Mutating a minibinder against phosphoribosylanthranilate isomerase

The target is N-(5'-phosphoribosyl)anthranilate isomerase from Odoribacter splanchnicus.

Target sequence: MLIKICGMKEPGNVKEVAALHPDMLGFIFYKASPRYAGDLSPRALERLPAAIGKVGVFVNAETGFIENIVRRYKMDTIQLHGDEPPEMGHYFVRKGYRVIKAFGIEEAGDFQRTLPYESACQLFLFDTRSRQFGGTGKSFDWNLLNRYEGRYLFS

Starting binder sequence: MADFDPALYDFEDGDEDLQVSISGVDPESVEVYRRIAERSPRLKRILDRVLDFIIENGLDIDVFDRRKR

All structures and effects on binding described here are computed predictions, not measurements.

Q: With the starting binder as the template, does predicted binding rise after Q19A and F64Q?

A: No, it stays about flat. Neither binder can be placed reliably on the target, so no contacts explain the effect of shortening loop residue 19 or making second-strand residue 64 polar. The template stays.

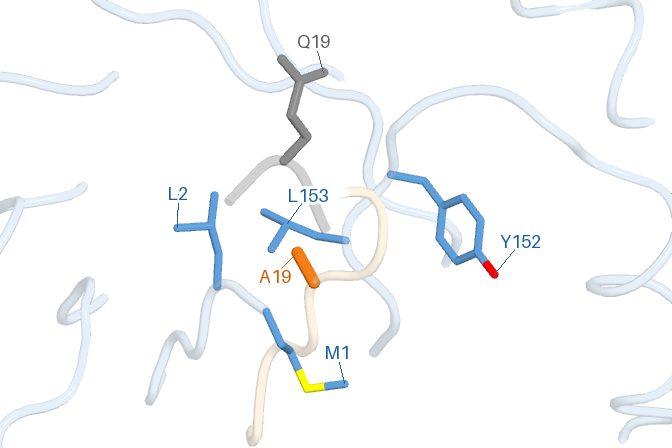
Q19A near target Met1, Leu2 and Tyr152, with the old binder overlaid on the new pose (old side chain gray, new one orange, target residues blue). Only one of the repeated predictions is pictured each time, with dashes for its possible hydrogen bonds; only those that persist from model to model count as bonds in the text.

Q: Is the S23T, E28G mutant expected to keep, gain or lose binding?

A: It is likely to stay about level. The first strand gains a methyl group and the first helix loses a charge, but the pose remains uncertain. Neither mutation is kept.

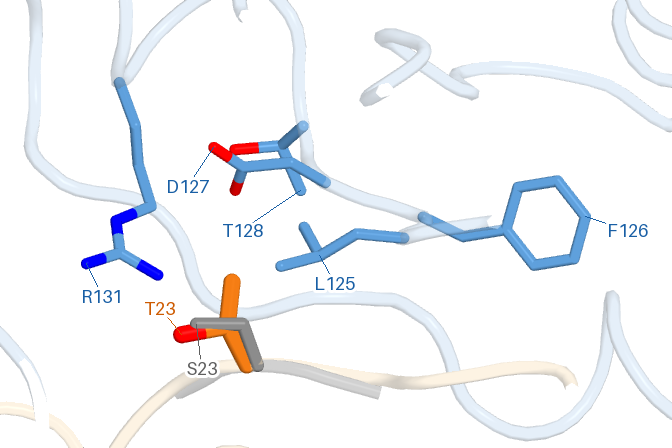
S23T beside target Leu125, Phe126 and Thr128.

Q: Is the F4H, F53M, R67A mutant predicted to outperform the template?

A: No, they perform alike. These changes to the terminal loops and second helix still yield no dependable binding mode, and they are dropped.

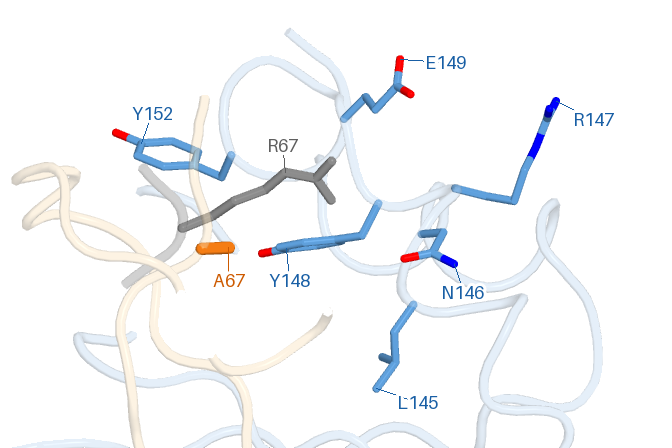
R67A near target Leu145, Asn146 and Tyr148.

Q: Is weaker binding predicted after D17P and S29E?

A: No, comparable binding is predicted. A stiffening proline in a loop and an acid in the first helix leave the pose unresolved, so the starting binder remains the template.

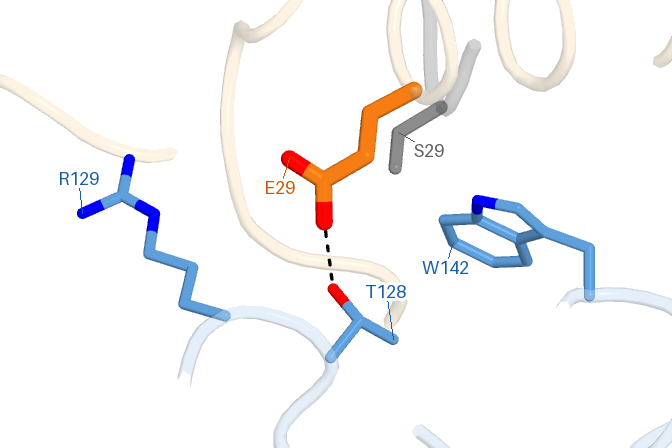
S29E near target Thr128, Arg129 and Trp142.

Q: Determine whether predicted binding rises after Q19I, D62N and D65L.

A: Yes, it rises sharply, and a well-defined pose appears. Binder Ile19 rests against target Tyr148, Gly150 and Arg151. In the binder's second strand, Asn62 pairs backbones with target Lys4, makes a further hydrogen bond to it and touches target Leu125, while binder Leu65 covers target Met1. Replacing polar side chains with hydrophobic ones plausibly makes this face easier to bury, though no single mutation can take the credit. This mutant becomes the template.

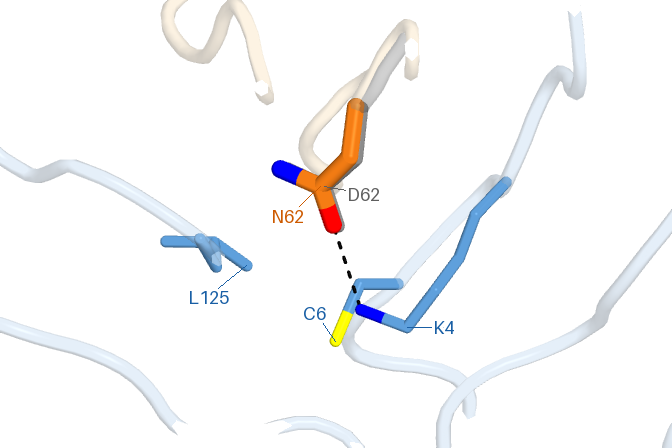
D62N beside target Lys4, Cys6 and Leu125.

Q: Should the D3S, L18A, S29T mutant be expected to keep, gain or lose binding?

A: It is expected to gain binding. In the binder's first helix, Ser29 has no steady partner, whereas Thr29 meets target Trp142, perhaps because its added methyl suits the indole ring. Binder Ala18 gives up most of the leucine's packing with target Met1, Leu2 and Leu123, but neighbouring Ile19 gains a backbone hydrogen bond to target Phe124. Binder position 3 loses its hydrogen bond to target Asn146. The gains seem to outweigh the losses, and all three mutations carry forward.

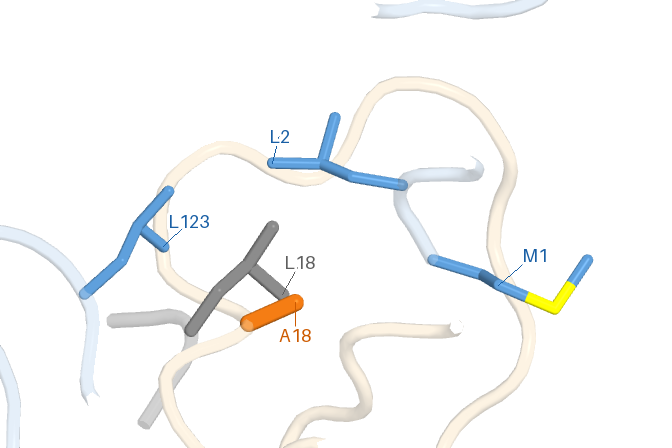
L18A beside target Met1, Leu2 and Leu123.

Q: Does the I19D, V20F, S21I mutant outperform the template in modelled binding?

A: No, it underperforms. Binder Asp19 forms a salt bridge with target Arg151 but lacks the isoleucine's contact with target Leu123 and backbone bond to Phe124. In the binder's first strand, Phe20 keeps target Phe126 and exchanges Tyr148 for Leu145, while binder Ile21, having no hydroxyl, loses the serine's hydrogen bond to the target's Phe126 backbone. Poorer anchoring along this strand may explain the decline. The template stays.

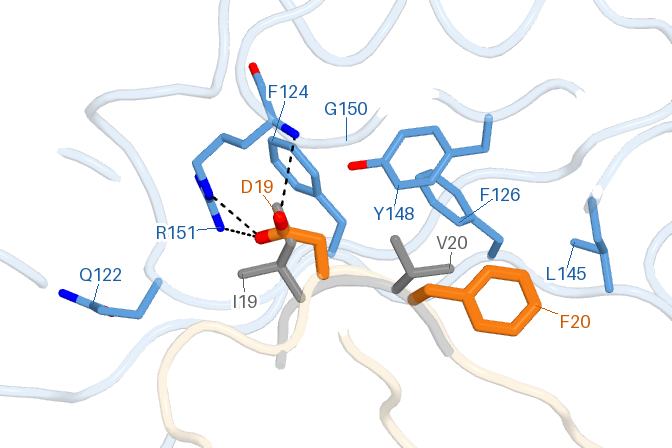
I19D and V20F among target Phe124, Phe126, Leu145, Tyr148 and Arg151.

Q: Would the E12D, N62D, V63L mutant be expected to bind less well than the template?

A: Yes, weaker binding is expected. The contacts do not clearly say why. Binder Asp12 keeps the backbone bond to target Met1, binder Asp62 turns a hydrogen bond with target Lys4 into a salt bridge, and binder Leu63 adds target Ile3. Elsewhere, binder Ile19 leaves target Leu123. Stripping water from the new charge might cost more than the bridge repays. The mutations are dropped.

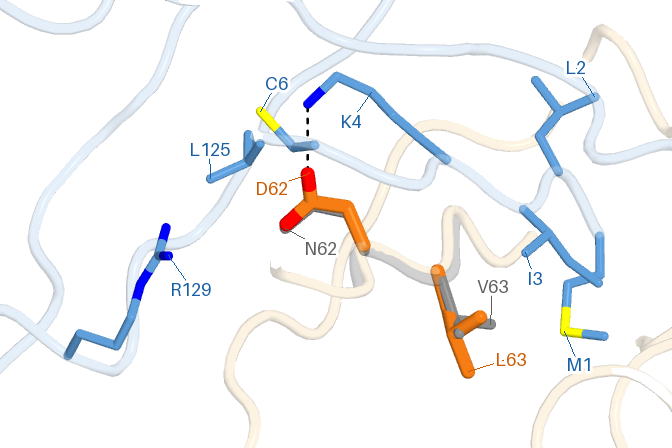
N62D and V63L near target Met1, Ile3, Lys4 and Leu125.

Q: Determine whether computed binding rises after D15N, R49F and I61Q.

A: No, it falls steeply, and the pose becomes unreliable. In the template, Arg49 of the second helix lies against target Leu20, while binder Asp15 grazes target Met1 and Leu2, and binder Ile61 grazes target Lys4. These modest contacts do not explain so large a loss or single out its cause. The template stays.

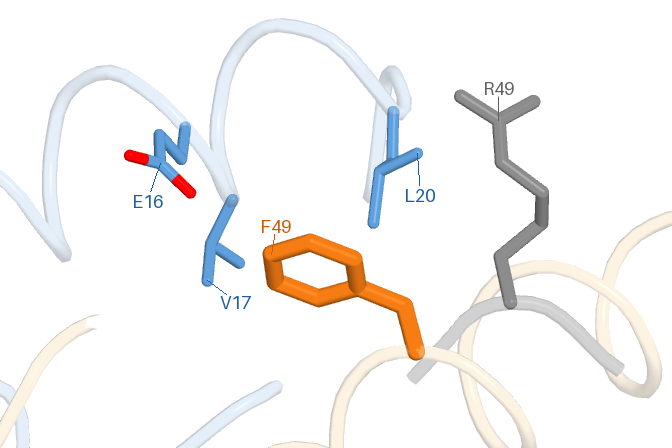
R49F near target Glu16, Val17 and Leu20.

Q: Is the A2N, Y9Q, R66S mutant expected to keep, gain or lose binding?

A: It is predicted to lose binding. Binder Gln9 lacks the tyrosine's faint contact with target Leu145 and Asn146, while binder positions 2 and 66 have little or no contact before or after. The cost may be indirect, since binder Leu8 and Arg67 both lose contacts with target Asn146, suggesting that the terminal loops shift. None of the mutations is kept.

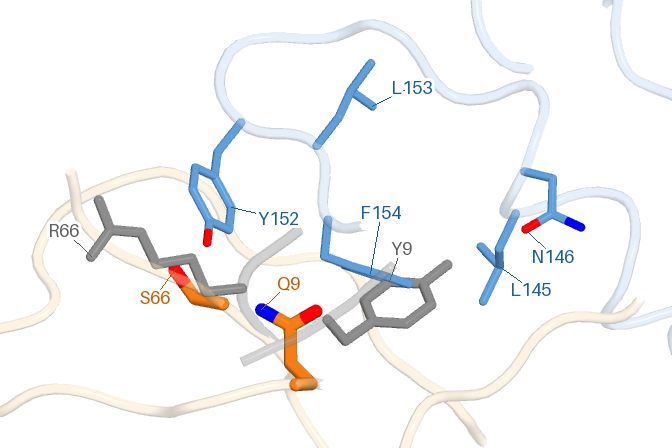
Y9Q and R66S near target Leu145, Asn146 and Tyr152.

Q: Is the Y9F, E28A mutant predicted to outperform the template?

A: No, they perform alike. Binder Phe9 settles against target Leu145, which the tyrosine only brushes, but binder Ala28 cannot make the glutamate's hydrogen bond to target Ser139. A hydrophobic gain may offset a polar loss. The template is unchanged.

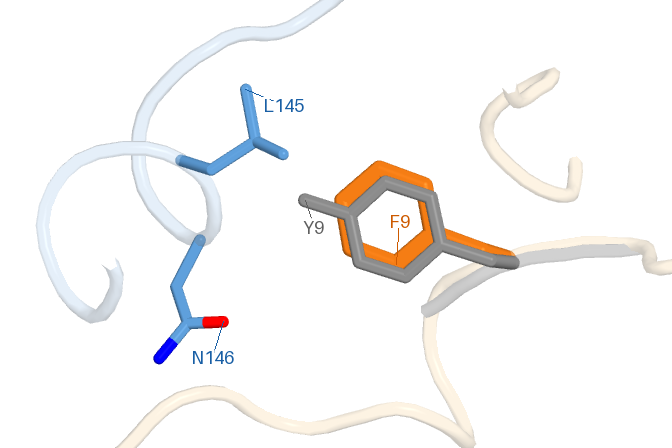
Y9F beside target Leu145 and Asn146.

Q: Is weaker binding expected after A2S and F11V?

A: No, better binding is expected. Binder Ala2 only grazes target Asn143, whereas Ser2 lies against target Trp142. Binder position 11 stays marginal beside target Met1. Binder Ser3 and Asp5 gain backbone hydrogen bonds to target Asn146, and binder Leu43 reaches target Met1. A small polar residue and a less bulky hydrophobic one may together help the N-terminal loop settle. Both join the template.

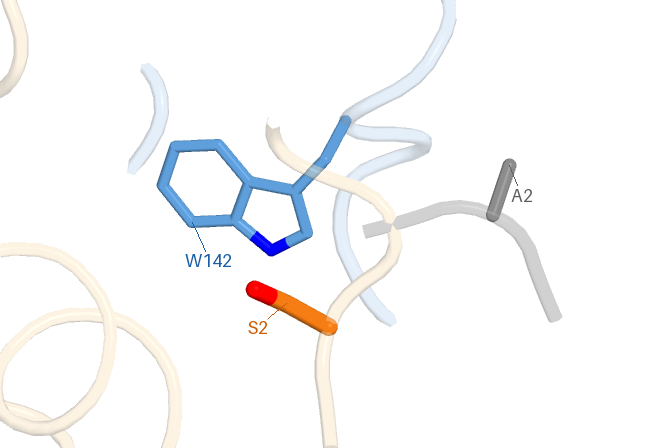
A2S beside target Trp142, with the old binder overlaid on the new pose.

Q: Determine whether predicted binding rises after D17Y and V32W.

A: No, it falls. Binder Tyr17 reaches target Phe154, where the aspartate only skims target Tyr152. Binder Trp32 keeps the valine's contact with target Trp142 and adds Leu145, but binder Glu28 loses both its hydrogen bond and its packing with target Trp142. The large ring may crowd a site that valine already fills. The template stays.

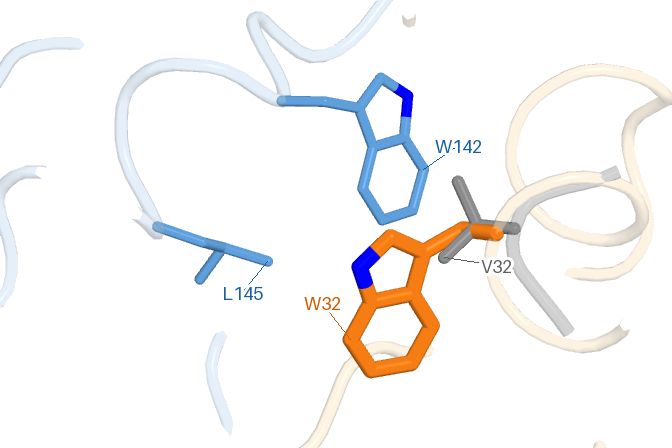
V32W beside target Trp142 and Leu145.

Q: Should the S2A, S21V, V25T mutant be expected to keep, gain or lose binding?

A: It is expected to lose binding. Binder Ser21 hydrogen-bonds to the backbone of target Phe124 and Phe126, whereas valine merely leans on target Leu125, possibly leaving those polar groups unpaired. Binder Ala2 also lets go of target Trp142, so the blame may be shared. Binder position 25 has no steady contact either way. The mutations are dropped.

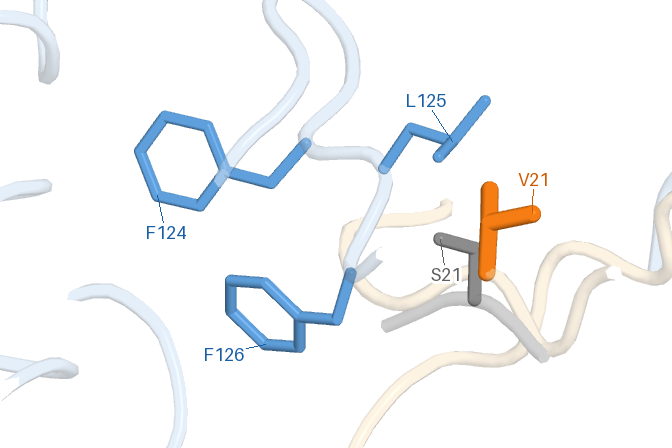
S21V beside target Phe124, Leu125 and Phe126.

Q: Does the F4I, S23M, I36Y mutant outperform the template in modelled binding?

A: No, it underperforms by a wide margin. Binder Phe4 spans target Trp142 and Leu145, but isoleucine reaches only Leu145. Binder Met23 spreads over target His81, Leu125, Asp127 and Arg129 while losing the serine's backbone bond to target Thr128, and binder Tyr36 loses a faint contact with target Met1. Binder Ser21 also loses its bond to target Phe126, so the long methionine may be displacing the first strand. The template stays.

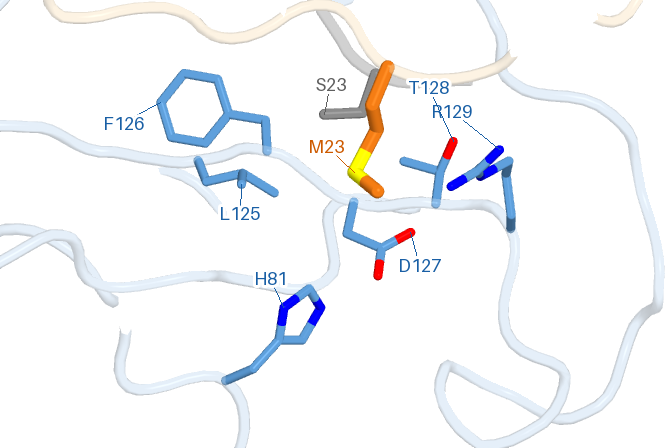
S23M among target His81, Leu125, Asp127, Thr128 and Arg129.

Q: Is the S3D, F4M, I36V mutant predicted to bind less well than the template?

A: Yes, much weaker binding is predicted. Binder Asp3 loses the serine's hydrogen bond to target Asn143. Binder Met4 keeps target Trp142 but loses Leu145, suggesting that a flexible chain covers this patch less well than a flat ring. Binder Val36 grazes target Met1 just as isoleucine does, and binder Glu28 loses its hydrogen bond to target Trp142. Nothing carries forward.

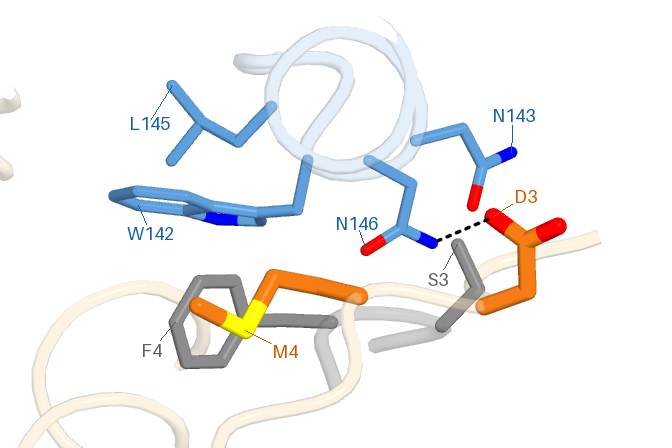
S3D and F4M near target Trp142, Asn143, Leu145 and Asn146.

Q: Determine whether computed binding rises after D15L and I22L.

A: No, it falls. Binder position 15 only skims target Met1 and Leu2 with either side chain. Binder Ile22 contacts both target Trp142 and Leu145, whereas leucine keeps only Trp142. Isoleucine's beta branching may suit the strand and this patch better. Binder Asn62 and Arg67 also lose contacts with target Leu125 and Leu145, respectively. The template stays.

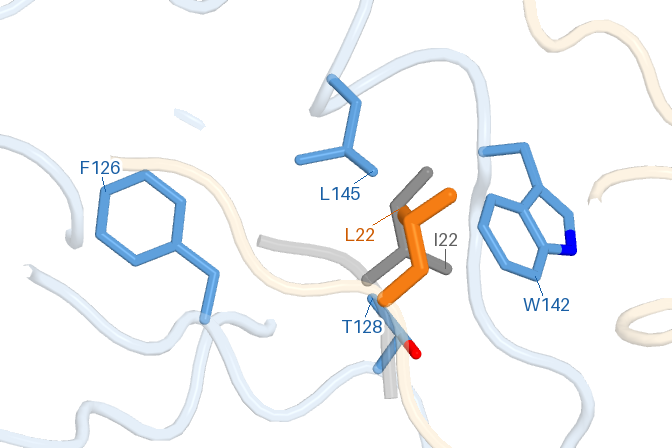
I22L near target Phe126, Trp142 and Leu145.

Q: Is the G14Y, D60M mutant expected to keep, gain or lose binding?

A: It is predicted to lose a great deal. Binder Tyr14 touches target Leu2 but gives up the glycine's backbone bond to target Met1, which passes to binder Asp13, so the loop may rely on glycine's flexibility. Binder Met60 keeps the backbone pairing with target Cys6 but, being uncharged, loses the salt bridge to target Arg129. Binder Ser2, Ser21 and Glu28 lose contacts too. Neither mutation is kept.

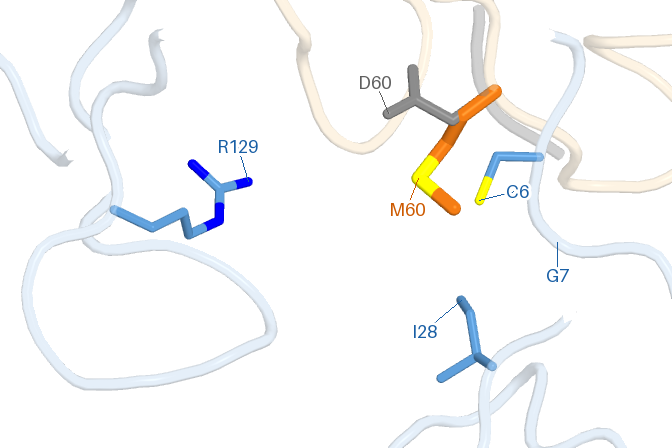
D60M near target Cys6, Gly7 and Arg129.

The best design carries A2S, D3S, F11V, L18A, Q19I, S29T, D62N and D65L, and is predicted to bind far better than the starting binder.

Final sequence: MSSFDPALYDVEDGDEDAIVSISGVDPETVEVYRRIAERSPRLKRILDRVLDFIIENGLDINVFLRRKR

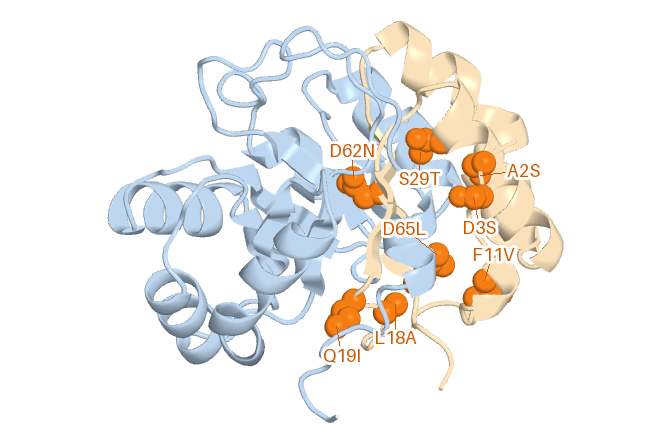
The final complex, with the target pale blue, the binder pale orange and the side chains that differ from the start as orange spheres.

The predictions favor a binder that hydrogen-bonds to the target's backbone and covers the hydrophobic surfaces nearby, although each position's preference is inferred from grouped mutations. Binder Asp60, Asn62 and Phe64 pair with target Cys6, Lys4 and Leu2. Favored designs have an acid at 60 for target Arg129, a neutral amide at 62, hydrophobic residues at 19 and 65, and small serines at 21 and 23 along target Phe124 to Thr128.

Around target Trp142 and Leu145, the predictions favor an aromatic ring at binder position 4, beta-branched residues at 22, 29 and 32, and serines nearby at 2 and 3. The binder's second helix adds hydrophobic cover over target Ile3, Ile5, Val17 and Leu20. The predictions argue against extra bulk at binder positions 14, 23 and 32, acids at 19 and 62, and trading a hydrogen bond along the strands for side-chain packing.